Side-chain changes in a minibinder against a bacterial conjugal transfer protein

The target is a bacterial conjugal transfer protein: MNAVSKTLYIPLLGNVRTSKLCPALFYDPKALALEKDIPASLRNKKAPKYFYFAGAARYFTLDREVKKFIADHPQCNIINLGAGLDTTFYRIGSTTATFYELDLAPVIAKRRELLGEEENDVYIEGSFLDVVQWTEKVADKTKPTLMIASGLFYYFPKEQVSQFLRDMKGKFAHAELVFDCVNEKGMNISNKFVKKTGNLGAPMYFFIDDIKEYLREVDVNITLVEEYMLYRDAKRVVRKSGFYLASLIMYLSDKIKRVKIEHLRID

The starting minibinder is: MEFILMYAALKTGGVFDDELLKKFLNNPNVDKDTKLDAVIYYGAFKEDEIGDDDKVLKKVLKLVKKIYKQ

In silico complex, binder last:
Amino acid sequence: MNAVSKTLYIPLLGNVRTSKLCPALFYDPKALALEKDIPASLRNKKAPKYFYFAGAARYFTLDREVKKFIADHPQCNIINLGAGLDTTFYRIGSTTATFYELDLAPVIAKRRELLGEEENDVYIEGSFLDVVQWTEKVADKTKPTLMIASGLFYYFPKEQVSQFLRDMKGKFAHAELVFDCVNEKGMNISNKFVKKTGNLGAPMYFFIDDIKEYLREVDVNITLVEEYMLYRDAKRVVRKSGFYLASLIMYLSDKIKRVKIEHLRID
Amino acid sequence: MEFILMYAALKTGGVFDDELLKKFLNNPNVDKDTKLDAVIYYGAFKEDEIGDDDKVLKKVLKLVKKIYKQ
């Protein structure tokens, strides 16, 4: 079995199923068109609805950050770190922003096969950790730039994420980063659960309990723009759609500060 | 992270580990947030197992009330 290949399709599956179950939260026609390309071994199995909605709620939240940034900076760069098969570019729609989809070569090859490549959706092969190499491929570093790391940093040692942040200093005239992050307790429980029920062979390492303390440890001038709970806005949409249990679970997750959205300025 | 948990759920058919829940809820050295995190997993997986959202919702609310009374 190819676990790496299967993980590529899991966010897509969640987005397809949420688009059908709770379109008020998340509706993605491009992801729906790719349903047939999801391996039958995944597509024919079910998970609890909460897990589909949790993944889609992250994209619901990050799409709002992308839209806000483009509204403030119509001629901007949007950089999707660890892009996978993410269809954010298509959900945002027509814009003067330039998108960059960054992932490893095999993932980018699959992305080209399934989605093609649009003029203002530029694909970059490489690790986000190799900052010099991929930033050299961004055409205009003087533009305001938003980097998105969606479900990415969890799988990297803290020092690698910290070094990525240090390496980003000075790469763009105006750079911001938005990412999701789990607290230590949430990471530990999730790792135990995945181990007992099966896992993808990739434990989670990266967590933040206190963003201001973490940023001081990184030892660069990084500004915290905003920190908020993952489901701040999504849980109301889910409740109004009649999914009361999922909405309660989202409320409890926010109450214990399990997963946060961190919005940083890095320049 | 939620995608890793979704993949694990897909592979197991959504089976929840009741022993993990009992361990955390009965341990006086486990803080309330950790107990609530375990209840989150209970609610998520029992939704699919039981197939009755209202029944699971009532159970989750009862567990939350019990945790806050400790």

Every structure and outcome here is computed, and none comes from a measurement.

What does M1W/A8E/A44M do to the starting design? The binder's terminal Met1 lies against target Tyr154, Val182, Ser190 and Met204, Ala8 in helix 1 grazes target Thr197, and Ala44 in helix 3 meets target Tyr50 and Phe51.

Result: Predicted affinity is about the same, so the start remains the incumbent, the best design so far. The pose shifts, Trp1 and Glu8 find no lasting partners, and Met44 keeps only target Tyr50. These losses do not explain the even outcome.

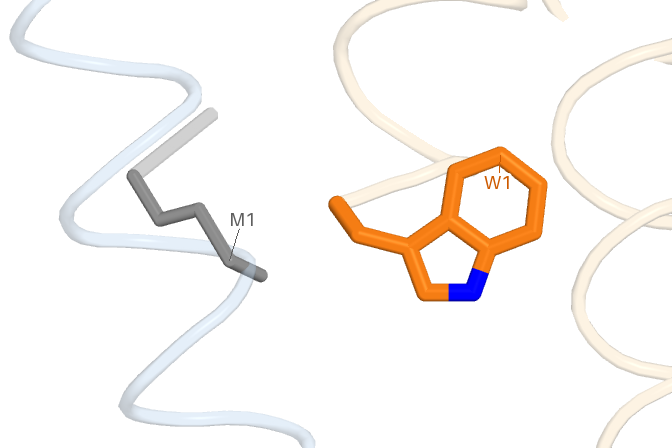
M1W, with the old binder laid onto the new pose, shows the old side chain in gray and the new in orange; target residues, blue elsewhere, are too distant to draw. Here and below, any dashes link polar atoms that lie close in one sampled model; some don't hold up in repeat predictions, and the text doesn't count them.

How does Y7E/A8Q/Y68K fare? Next to Ala8, binder Tyr7 contacts target Lys6, Ile10, Leu42 and Leu200, while Tyr68 in helix 4 rests on target Lys255.

Result: The variant is predicted to bind about as tightly and is set aside. Glu7 retains only target Ile10 and Lys68 disengages, but Gln8 touches target Val194 and Asn199 and hydrogen-bonds to Thr197, perhaps compensating.

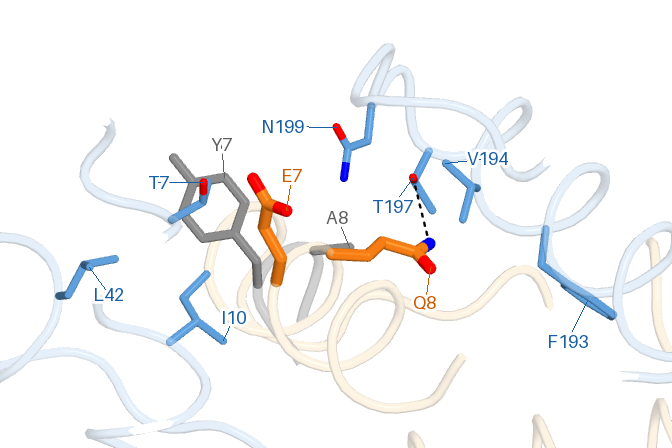
Y7E and A8Q with target Ile10, Leu42, Val194, Thr197 and Asn199.

What follows from F24L/D48A? Binder Phe24 in helix 2 has no persistent target partner, and Asp48 in helix 3 sits against target Pro48.

Result: This pair is expected to enhance affinity and gives the new incumbent. Leu24 still lacks a regular partner, and Ala48 keeps the proline contact. Removing a charge beside that nonpolar ring may help, though neither mutation is tested alone.

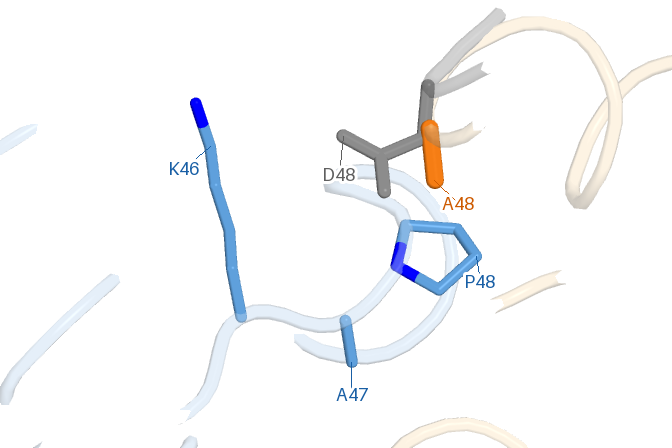
D48A with target Lys46, Ala47 and Pro48.

What about V39M/D53M? Binder Val39 in helix 3 brushes target Leu252, and Asp53 in helix 4 forms a salt bridge with target Lys49.

Result: The variant is predicted to bind far more weakly and is dropped. Its placement is too uncertain to read contacts from. Losing the charge pair or crowding the binder's helices could be responsible.

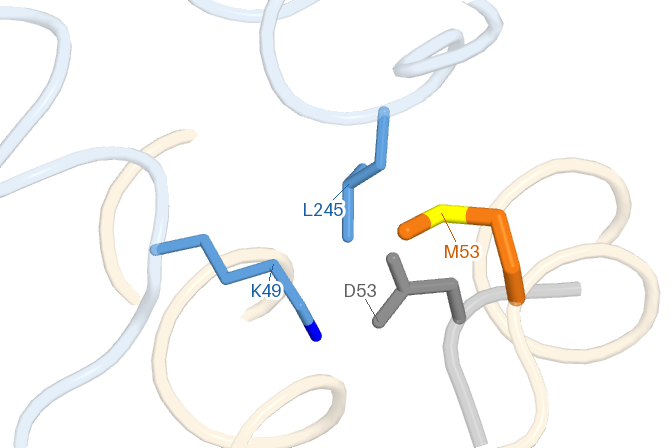
D53M with target Lys49 and Leu245.

How does F3E/A8V compare? In binder helix 1, Phe3 covers target Ile10, Pro11, Gly55, Arg58 and Tyr59, and Ala8 now touches target Phe193.

Result: Little change in affinity is expected, and the incumbent stays. Glu3 keeps target Ile10 and Pro11 and pairs with Arg58, while Val8 meets target Thr197. Binder Glu2 loses its own bridge to that arginine, so one charge pair may simply replace another.

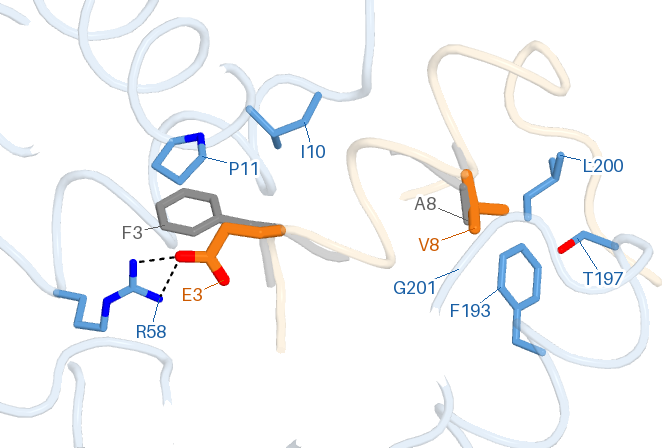
F3E and A8V with target Ile10, Pro11, Arg58, Phe193 and Thr197.

What happens with L20Q/V56Y? Binder Leu20 in helix 2 skims target Lys196, and Val56 in helix 4 leans on target Leu245.

Result: These mutations are expected to reduce affinity sharply and are discarded. Gln20 has no consistent target contact, and Tyr56 only grazes target Leu245. A polar amide and a bulky ring may suit these aliphatic sites poorly, but the contacts hardly explain so large a loss.

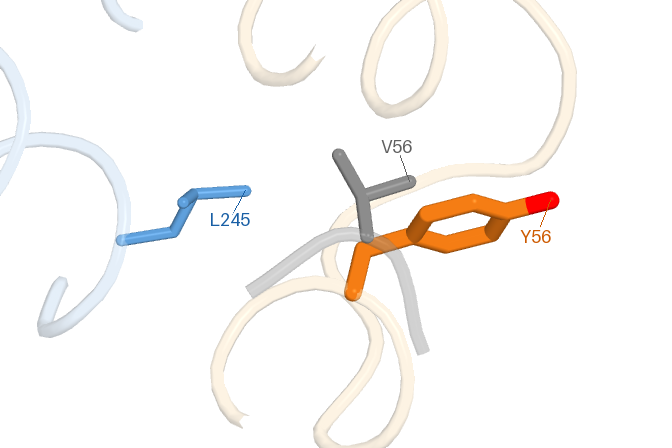
V56Y with target Leu245.

What comes of D37L/I40V in helix 3? Binder Asp37 touches target Ile189 and Ile256 and makes a salt bridge with Arg258, while binder Ile40 contacts target Ile249, Leu252 and Ser253.

Result: Predicted binding is essentially level, leaving the incumbent in place. Leu37 gives up the bridge but adds target Lys185 and Gly186, whereas Val40 keeps only target Leu252. A packing gain and a packing loss may cancel.

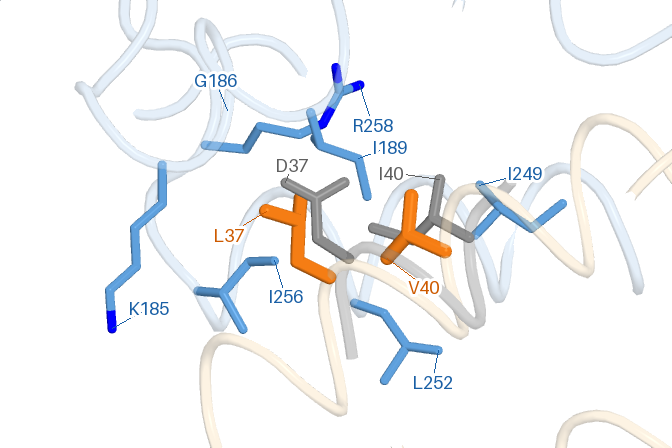
D37L and I40V with target Lys185, Ile189, Ile249, Leu252, Ile256 and Arg258.

What is the effect of F3D/D37I? Binder Phe3 still covers the target patch around Ile10 and Arg58, and binder Asp37 lies among target Ile189, Ile256 and Arg258.

Result: The variant is predicted to bind more tightly and becomes the incumbent. Asp3 touches target Ile10 and Pro11 and takes over the Arg58 bridge from binder Glu2. Ile37 contacts target Lys185, Ile189, Ile256 and Arg258. A nonpolar side chain plausibly suits a site flanked by isoleucines, although the credit cannot be divided.

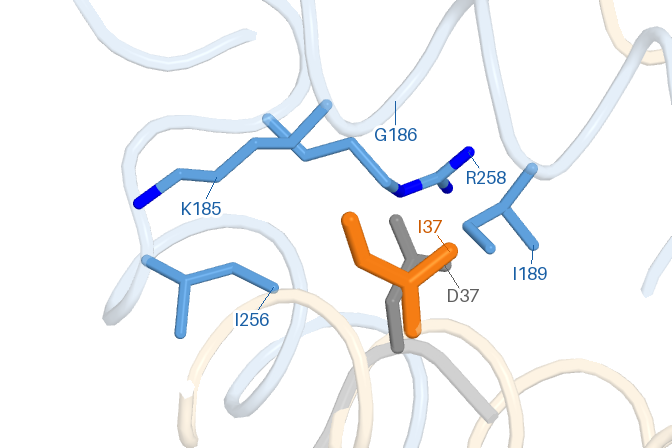
D37I with target Lys185, Ile189, Ile256 and Arg258.

Where does I4K/G43A/A48V lead? Binder Ile4 in helix 1 meets target Val194, Gly201 and Met204. In helix 3, Gly43 lightly touches target Leu245 and Ile249, and Ala48 adjoins target Pro48.

Result: Expected affinity hardly moves, so none is kept. Lys4 contacts target Val194, Leu200 and Met204 and hydrogen-bonds to the Ala202 backbone, Ala43 meets target Ile249, and Val48 stays on the proline. Lysine's hydrocarbon stem may stand in for isoleucine.

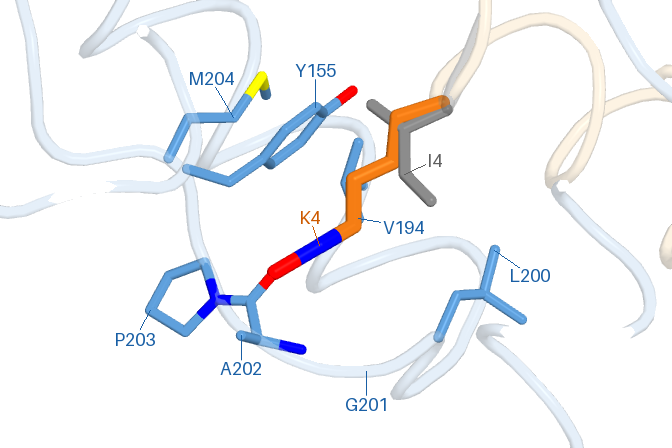
I4K with target Val194, Leu200, Ala202 and Met204.

How does helix 3 respond to A44M/F45I? Binder Ala44 touches target Tyr50 and Phe51, and binder Phe45 also lies against that phenylalanine.

Result: The design is predicted to bind much more weakly, and the incumbent stands. Both positions keep their partners, with Met44 adding target Ile249 and Ile45 adding target Phe193, yet helix 1 loses contacts. Since A44M appeared earlier in a neutral variant, losing the aromatic ring is the likelier, though unproven, cause.

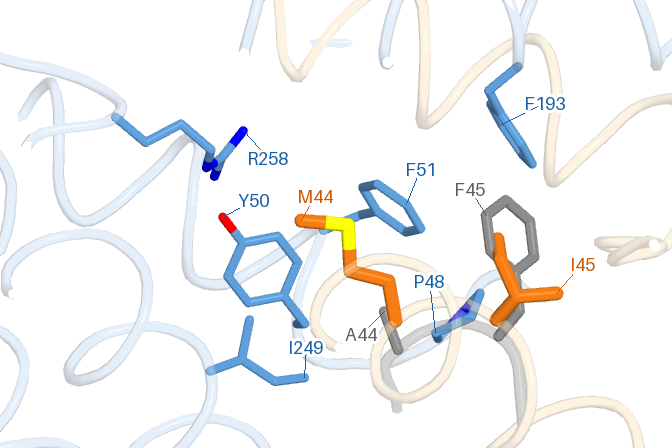
A44M and F45I with target Tyr50, Phe51, Phe193 and Ile249.

What does E2D/D3F/M6Y do in helix 1? Binder Glu2 hydrogen-bonds to target Tyr50, bridges to Arg258 and touches Phe51 and Ala54. Binder Asp3 pairs with target Arg58, and binder Met6 nestles among target Ile10, Leu13, Phe51 and Tyr52.

Result: The set is expected to reduce affinity and is rejected. Asp2 keeps its polar links but loses packing against target Tyr50 and Phe51, and Phe3 cannot form the salt bridge. These losses may outweigh the new hydrogen bond from Tyr6 to target Arg17.

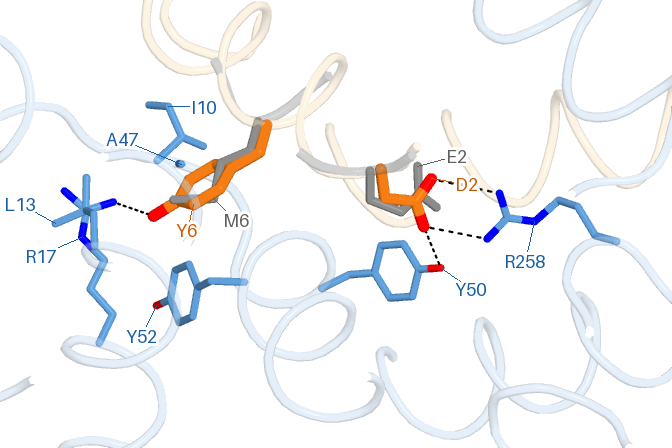
M6Y and E2D with target Ile10, Arg17, Tyr50, Tyr52 and Arg258.

And L10F/I40V? Binder Leu10 in helix 1 contacts target Leu42, Lys45, Lys46 and Ala47, while binder Ile40 spans target Ile249, Leu252 and Ser253.

Result: This variant is predicted to bind more weakly, so it goes no further. Phe10 adds target Ile10 and Leu13, but nearby binder residues lose contacts, and Val40 no longer reaches target Ser253. The ring may displace its neighbours while valine underfills its site.

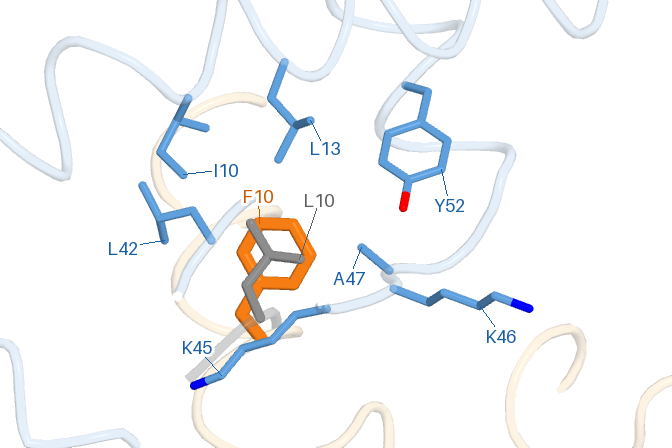
L10F with target Ile10, Leu13, Leu42, Lys45, Lys46 and Ala47.

What changes with T12L/F45M? Binder Thr12 in helix 1 touches target Thr197, and binder Phe45 rests on target Phe51.

Result: The mutations are expected to reduce affinity, and the incumbent is retained. Leu12 adds target Phe193, and Met45 leaves target Phe51 for that same residue. Binder Glu2 also loses its hold on target Tyr50 and Phe51. Again, an aromatic ring at position 45 may help organize this region.

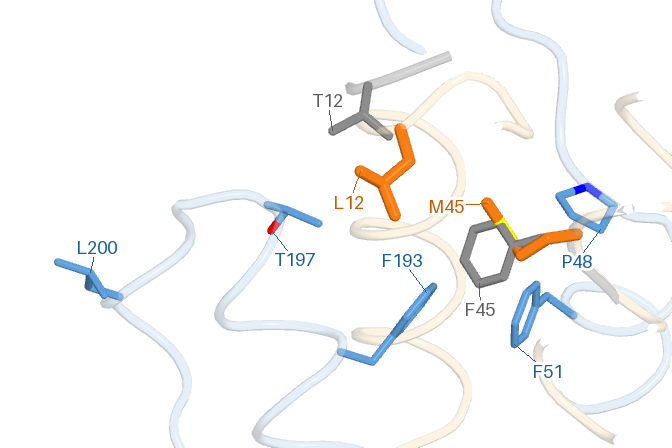
T12L and F45M with target Phe51, Phe193 and Thr197.

How does L5V/T34M/E47D perform? Binder Leu5 in helix 1 reaches target Phe51, Ser190, Phe193 and Val194. In helix 3, Thr34 meets target Ile189, and Glu47 touches target Leu245 and engages both the charge and backbone of Lys49.

Result: Predicted to bind more weakly, the variant is left behind. Val5 keeps only target Phe51, and Asp47 retains the salt bridge without the backbone hydrogen bond. Shortening these side chains may cost more than Met34 gains at target Lys185.

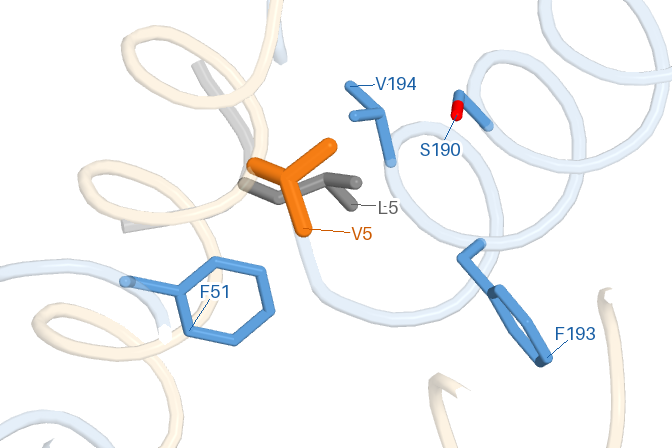
L5V with target Phe51, Ser190, Phe193 and Val194.

What does K11E/L21F/A48L bring? Binder Lys11 in helix 1 touches target Leu200, Leu21 in helix 2 has no regular target partner, and Ala48 sits on target Pro48.

Result: Together they are expected to enhance affinity, making this the incumbent. Glu11 keeps target Leu200 and forms a salt bridge with Lys6, Phe21 grazes target Phe193, and Leu48 spreads over target Lys46, Ala47 and Pro48. Charge matching and broader loop coverage could both contribute.

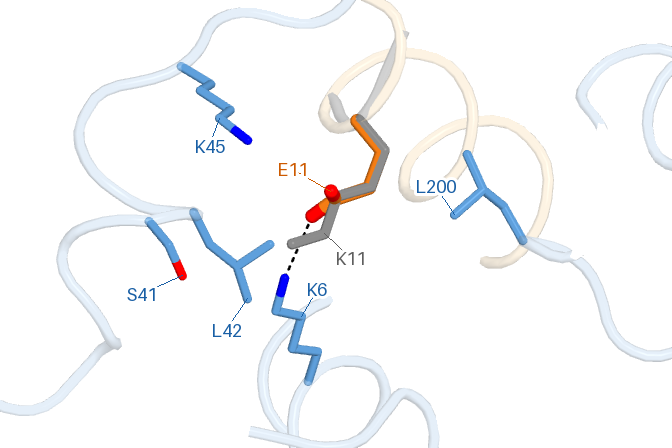
K11E with target Lys6, Leu42, Lys45 and Leu200.

How does D3Q/I37D turn out? Binder Asp3 touches target Ile10 and pairs with Arg58, while binder Ile37 contacts target Lys185, Ile189, Ile256 and Arg258.

Result: The variant is predicted to bind more weakly and is not adopted. Gln3 trades the salt bridge for a hydrogen bond, and Asp37 regains its bridge to target Arg258 but loses Lys185. This fits a preference for an acid at position 3, a nonpolar group at 37, or both.

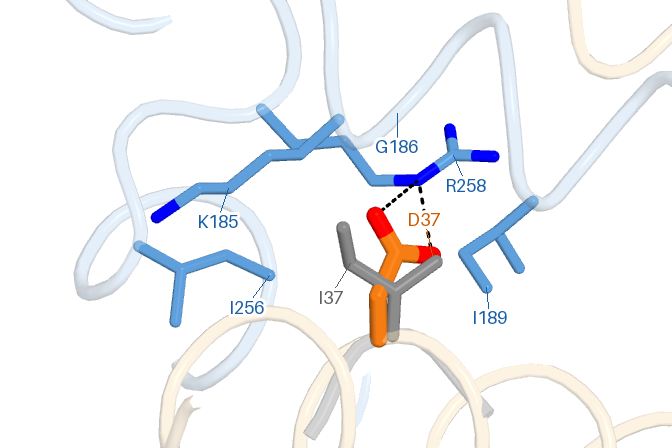
I37D with target Lys185, Ile189, Ile256 and Arg258.

The best design overall carries F3D/K11E/L21F/F24L/D37I/D48L and is predicted to bind far more tightly than the start: MEDILMYAALETGGVFDDELFKKLLNNPNVDKDTKLIAVIYYGAFKELEIGDDDKVLKKVLKLVKKIYKQ

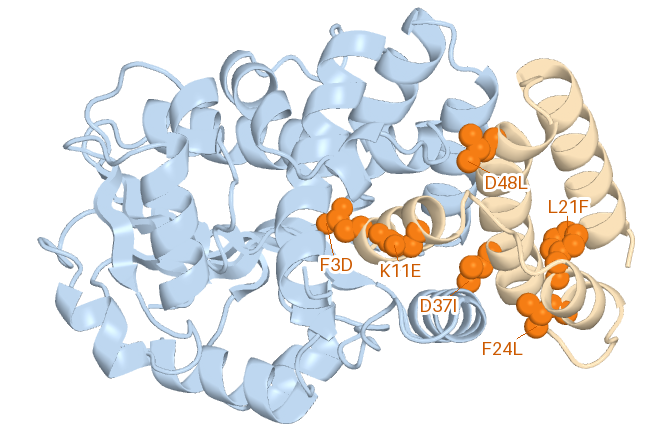
The final complex, with the target pale blue, the binder pale orange and side chains that differ from the start as orange spheres.

The predictions favor an interface carried by binder helices 1 and 3, with nonpolar helix 4 residues along target Leu245, Leu248 and Leu252. Because mutations came in groups, each preference is an inference. Around target Phe51, the binder does best with Leu5, Met6, a small Ala44 and an aromatic Phe45. Aliphatic side chains suit position 37 between target Ile189 and Ile256, position 40 against target Leu252, and positions 10 and 48 on the target loop around Ala47. Acids at binder positions 2, 3 and 11 match target Arg258, Arg58 and Lys6, respectively, and those at 47 and 53 match target Lys49.

The predictions argue against replacing binder Phe45 with an aliphatic residue, shortening Glu2, Leu5 or Glu47, and neutralizing Asp3 or Asp53. They also suggest caution with rings at positions 10 and 56, extra bulk at 39 and a polar group at 20.